Biochemist: An isoleucine on a target strand lies right against the nanobody's CDR3 loop. The target is a DUF5130 domain-containing protein from Actinoplanes.

Target sequence: MTVGEVTPLEQPAEGPFSTRQLLRLDEALRIADQVTGLNFSIYLGELGEPLRAAAEELHHQTRDPQHAVLIAVSPNQRKLEIITGAEARKRISDRDAKLAGMSMAASFAGGDLAGGLLIGIDQLATHAGAA

Starting nanobody: QVQLQESGGGLVQAGGSLRLSCKASGITVSGARVTWYRQAPGKERELVALIRSDGSTKTVDSVKGRFTISRDNVQNTVYLEMNNLKPEDTAVYYCNAMSNKIRIFYWGQGTQVTVSS

Modelled complex:
Amino acid sequence: MTVGEVTPLEQPAEGPFSTRQLLRLDEALRIADQVTGLNFSIYLGELGEPLRAAAEELHHQTRDPQHAVLIAVSPNQRKLEIITGAEARKRISDRDAKLAGMSMAASFAGGDLAGGLLIGIDQLATHAGAA
Amino acid sequence: QVQLQESGGGLVQAGGSLRLSCKASGITVSGARVTWYRQAPGKERELVALIRSDGSTKTVDSVKGRFTISRDNVQNTVYLEMNNLKPEDTAVYYCNAMSNKIRIFYWGQGTQVTVSS
Repeated sequence: MTVGEVTPLEQPAEGPFSTRQLLRLDEALRIADQVTGLNFSIYLGELGEPLRAAAEELHHQTRDPQHAVLIAVSPNQRKLEIITGAEARKRISDRDAKLAGMSMAASFAGGDLAGGLLIGIDQLATHAGAA
Repeated sequence: QVQLQESGGGLVQAGGSLRLSCKASGITVSGARVTWYRQAPGKERELVALIRSDGSTKTVDSVKGRFTISRDNVQNTVYLEMNNLKPEDTAVYYCNAMSNKIRIFYWGQGTQVTVSS
């Protein structure tokens, strides 16, 4: 199901993260950008099928997609996609992305979504190195 | 927590005007993509207009020239100016926001717009 096809929630939807978790995630993404010179972001929500193609479309919509790194997580579908733009991929190999994805998936399986994302952001930024 | 509150709906005669507001808290509209959707009874929700963090906008052809989306960063509010309203514009209008860095879709509760002939 895509955005715009669903009757909106009758009650305010609480996101999956507390205010403290959102602040920590926002700070981690900001630091990753500053250190690497790339454009890190996360997506959390349902993905259309095929999942990889949906994540690639979300990534393409990011500012400066060539330098963008998207971590797309769909908890209900139990899927994780890491999409790197062409310039970002020169610094974060597909193998590096796969290893970070495995680390995040382990934390997600343990019920720690925010912790998993923090680990993944740090690992991807570490692989990319300083700008 | 992120909250979006729509306001400005109501009953208006055909040819009239309304301005909808989407006031955000917990998310900064200047760092987000904010979209207005509408849903008429028995129909699918449809995109009407959006504004991106860089200020660029998109408006669907059916309302182009009549509806204008804008943003006030000081008030952290996005507006939909609706002019020359028609009965087919009758719907519940919803605000949707997604921040550039933490891309989670947040929805408001909606505001009813009714255009009488």

How do they meet?

Structural biologist: Every structure and binding outcome here comes from modeling, not measurement. Numbering runs sequentially along each chain, without an antibody scheme. That isoleucine is the target's I42, and CDR3, which includes binder positions 100 to 105, pairs with its strand. Replacements are always in the binder, and the residues they contact are the target's.

Biochemist: What comes of I to P at position 102 with R to W at position 103?

Structural biologist: A large predicted loss, with no reliable pose. I102 normally nestles against L22, L25, D26 and I42. R103 makes backbone hydrogen bonds with I42 and L44, lies against I42, Y43 and L58, and hydrogen-bonds to T62 and the L58 backbone. Proline may distort the strand pairing, though tryptophan's bulk could also contribute.

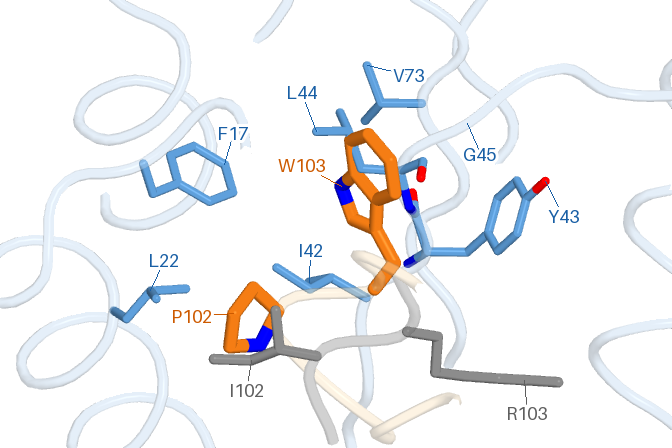
P102 and W103 overlaid on the earlier pose near target I42 and Y43, with old side chains gray, new ones orange and target residues blue. In every panel, a dashed line is a polar contact in that particular model; the description keeps to bonds found in a majority of the models.

Biochemist: And N to D at position 100?

Structural biologist: Computed binding goes up, and this mutant becomes the working design. Either residue only grazes S41, so the contacts don't explain the gain.

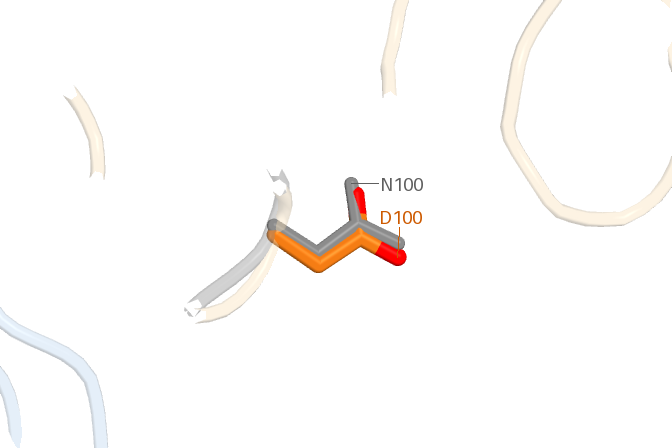
Binder D100 replacing asparagine, with no target residue close enough to draw.

Biochemist: D to N at position 100, plus I to F at position 104?

Structural biologist: Predicted binding is far weaker, and the placement uncertain. The starting design docks with N100, which points to phenylalanine. I104 fits against P16, F17 and L44, where a rigid ring may lack room.

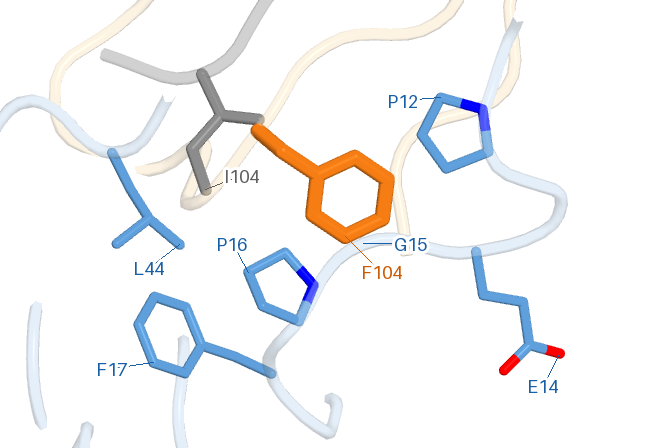
F104 overlaid on the earlier pose near target P16, F17 and L44.

Biochemist: I to G at position 102 and F to S at position 105?

Structural biologist: Computed binding drops sharply, leaving no trustworthy pose. Glycine removes the side chain covering L22 and L25, and serine removes the ring resting on Y43. Either loss of nonpolar surface could matter.

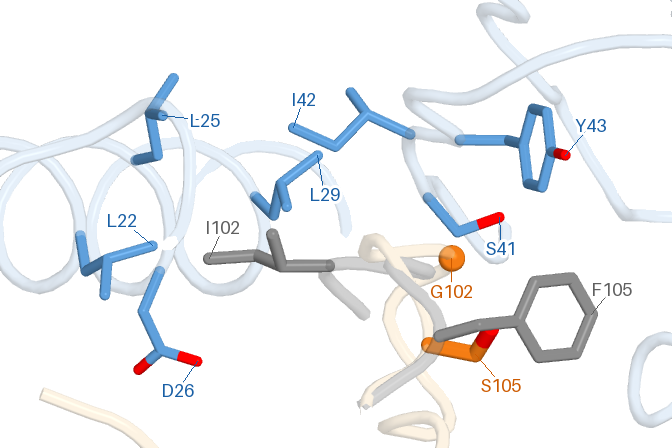
G102 and S105 overlaid on the earlier pose near target L22, L25 and Y43.

Biochemist: How about D to L at position 100 and I to L at position 104?

Structural biologist: These are expected to reduce affinity greatly, and docking becomes unreliable. One removes a charge near S41, while the other moves a side-chain branch beside P16 and F17. Their effects can't be separated here.

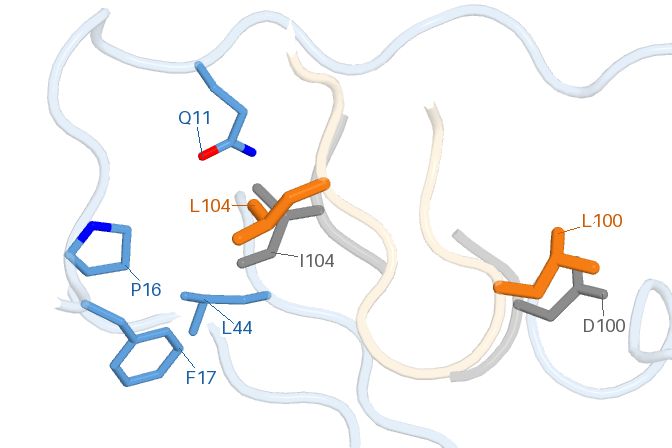
L100 and L104, with target Q11, P16, F17 and L44.

Biochemist: K to L at position 101 with R to V at position 103?

Structural biologist: The predicted loss is large, with no dependable pose. K101 lies along L29, forms a salt bridge with D33, hydrogen-bonds to N39 and the F40 backbone, and pairs its own backbone with I42. Leucine lacks the charged tip, and valine may be too short to reach L58.

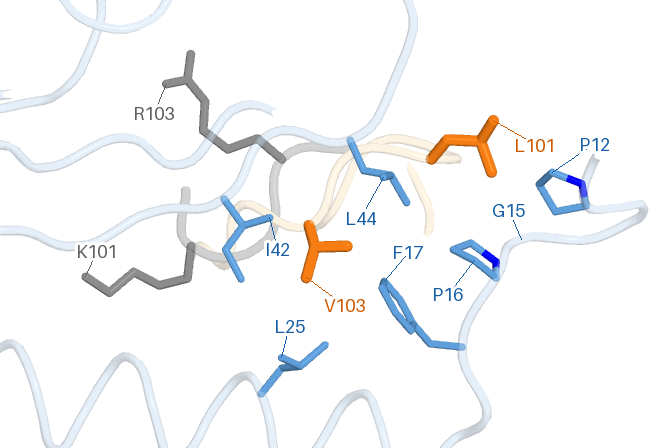
L101 and V103, with target F17, L25, I42 and L44.

Biochemist: K to G at position 101 and I to L at position 102?

Structural biologist: Predicted binding is much weaker, and the model finds no convincing arrangement. Glycine gives up the D33 salt bridge and loosens the backbone. That seems the harsher replacement, but leucine may also fit the helix face differently.

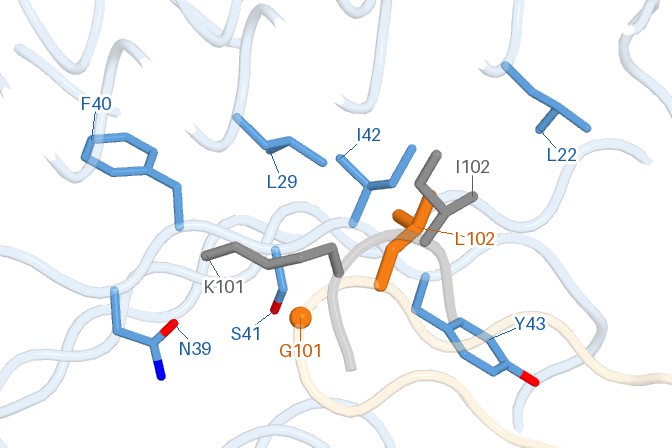
G101 and L102 overlaid on the earlier pose near target L22, L29 and N39.

Biochemist: R to Y at position 103, together with F to V at position 105?

Structural biologist: Computed binding goes far down, without a credible pose. Both original side chains lean on Y43, so a stiffer residue at 103 and a smaller one at 105 may jointly spoil that fit.

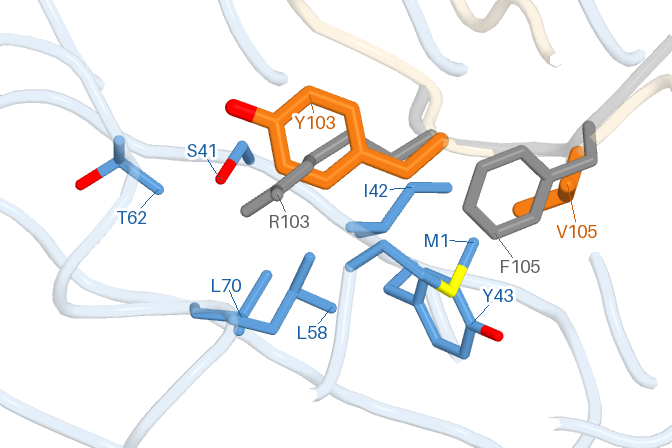
Y103 and V105, with target Y43, L58 and T62.

Biochemist: I to R at position 102 and R to Q at position 103?

Structural biologist: Another large predicted loss, with uncertain docking. Arginine brings charge to a mostly nonpolar patch, even with D26 nearby. Glutamine puts a polar amide where R103's hydrocarbon stem meets I42 and Y43. Both could be costly.

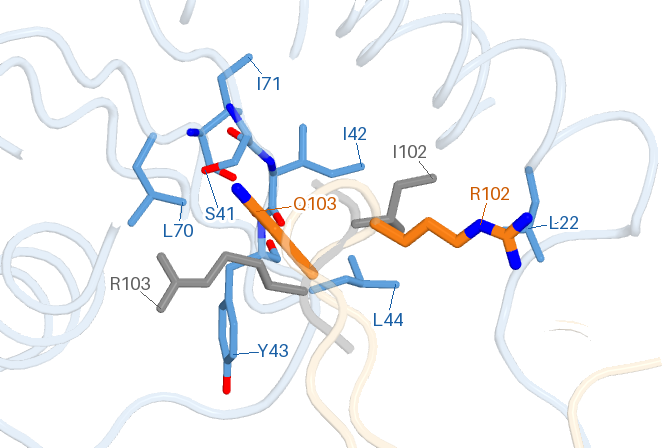
R102 and Q103 overlaid on the earlier pose near target L22, I42 and Y43.

Biochemist: What of K to L at position 101 with R to Y at position 103?

Structural biologist: The pair is expected to reduce affinity severely, and yields no firm pose. D33 loses its partner, and a ring replaces the flexible chain beside L58. Neither replacement appears alone, so the cause stays open.

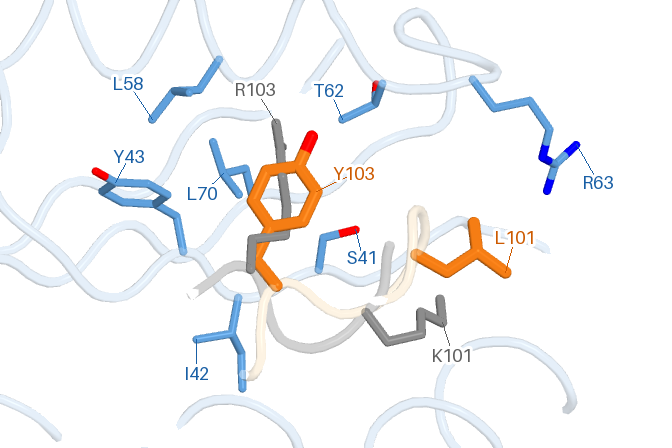
L101 and Y103, with target I42, Y43, L58 and T62.

Biochemist: K to I at position 101 and R to S at position 103?

Structural biologist: Computed binding falls steeply, and the placement is doubtful. Isoleucine might still cover L29 but cannot bond to D33 or N39, while serine offers little surface to Y43 and L58.

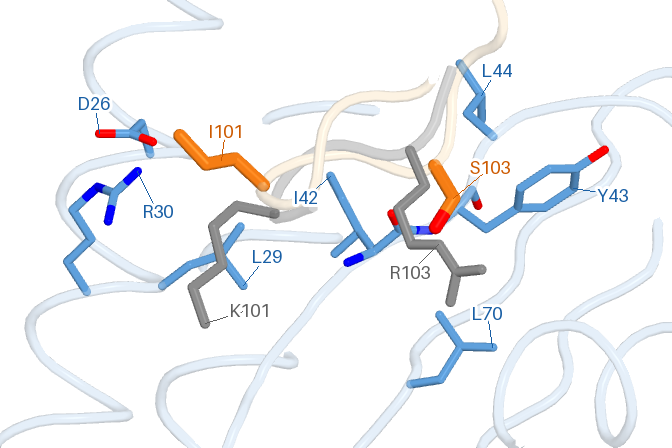
I101 and S103 overlaid on the earlier pose near target L29, I42 and Y43.

Biochemist: R to G at position 103 with I to Y at position 104?

Structural biologist: Far weaker predicted binding, again without a settled pose. Glycine removes the packing on Y43, and tyrosine may crowd P16 and F17, as suspected for phenylalanine.

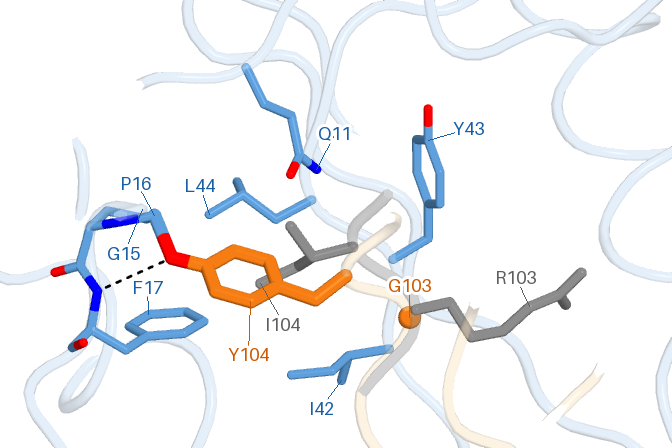
G103 and Y104, with target P16, F17, Y43 and L44.

Biochemist: K to Y at position 58 and F to H at position 105?

Structural biologist: A predicted gain, so both enter the working design. Binder position 58, in CDR2, makes no lasting contact either way. H105 trades the packing on Y43 for a hydrogen bond to E5 and contact with T7 and P8. A polar ring plausibly suits that stretch, though the credit can't be assigned to it alone.

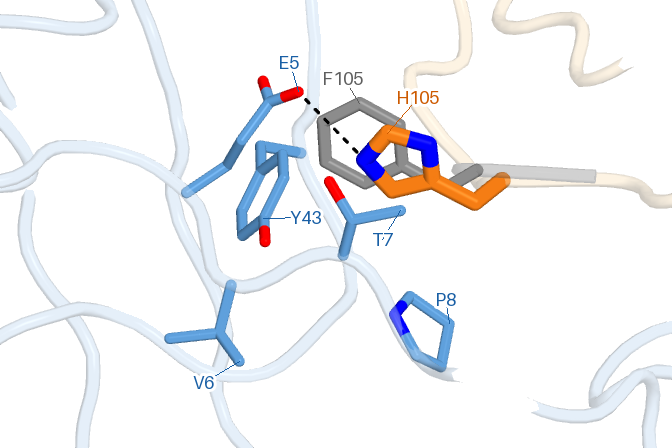
H105 replacing phenylalanine, with target E5, T7, P8 and Y43.

Biochemist: R to K at position 52 and R to M at position 103?

Structural biologist: Predicted binding is stronger, and both are carried forward. Neither residue at 52, in CDR2, holds a steady contact. M103 keeps the backbone pairing and the packing on I42, Y43 and L58, but loses arginine's side-chain hydrogen bonds. Elsewhere, binder R33 loses a salt bridge with E5, and binder H105 and W107 leave P8. Methionine's flexible, nonpolar chain may fit without the cost of burying a charge, although K52 could contribute.

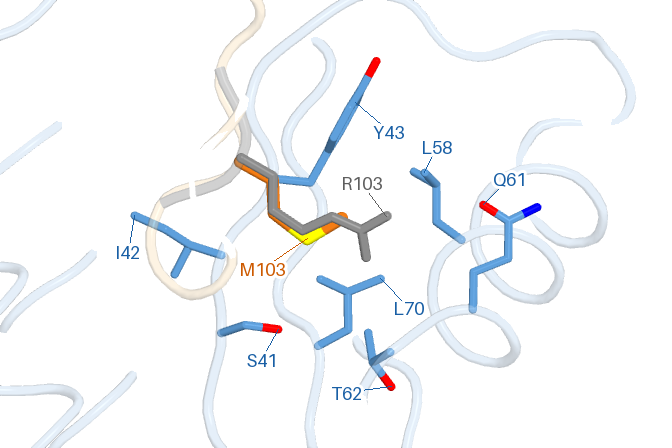
M103 replacing arginine, with target I42, Y43, L58 and T62.

Biochemist: And I to L at position 104 by itself?

Structural biologist: Computed binding goes down, so the working design stands. Leucine still touches P16 and L44 but loses F17, and the pose shifts. The two side chains are isomers, which suggests that shape matters here beyond hydrophobicity.

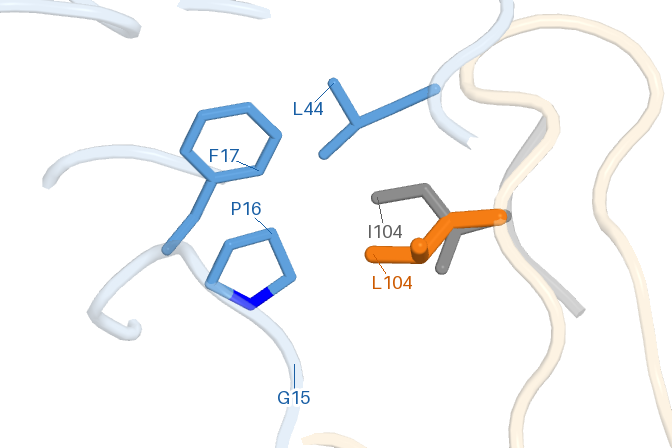
L104 replacing isoleucine, with target G15, P16, F17 and L44.

Biochemist: R to Y at position 33 and D to A at position 100?

Structural biologist: A predicted loss, so neither is kept. Binder R33, in CDR1, only brushes Q61, whereas tyrosine rests on V3 and hydrogen-bonds to the Q61 backbone. A100 skims S41 as aspartate does. The pose shifts, and the added contacts don't explain the decline.

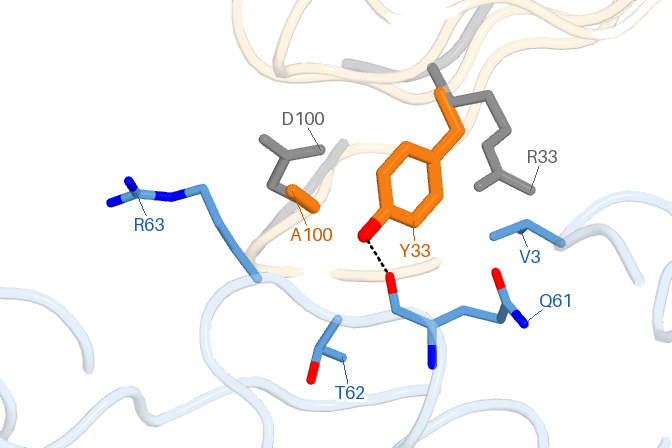
Binder Y33 and A100, with target V3, Q61, T62 and R63.

Biochemist: Which design comes out best overall?

Structural biologist: The one carrying K52, Y58, D100, M103 and H105. Its predicted binding is far stronger than the starting design's, and its interface is modeled with confidence.

Final nanobody: QVQLQESGGGLVQAGGSLRLSCKASGITVSGARVTWYRQAPGKERELVALIKSDGSTYTVDSVKGRFTISRDNVQNTVYLEMNNLKPEDTAVYYCNAMSDKIMIHYWGQGTQVTVSS

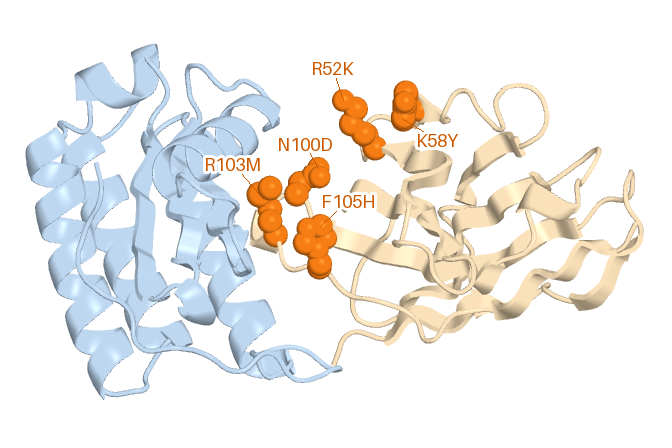
The whole final complex, with the target pale blue, the binder pale orange and side chains that differ from the start as orange spheres.

Biochemist: So what does this target want from a binder?

Structural biologist: The predictions favor a CDR3 whose backbone pairs with target I42 and L44, with binder positions 101 to 104 carrying the interface and binder Q1 adding a backbone hydrogen bond to T19. They favor lysine at 101 to reach D33 and N39, and isoleucine at 102 against the helix bearing L22, L25 and L29. Position 103 suits a long, flexible chain across Y43 and L58, with methionine in the best design, and 104 suits isoleucine against P16, F17 and L44. Aspartate at 100 is favored for unclear reasons.

The predictions argue against leucine or aromatic rings at 104, removing the lysine at 101, proline, glycine or charge at 102, and short or aromatic side chains at 103. Most of those warnings rest on paired replacements, so they are less certain for any single residue.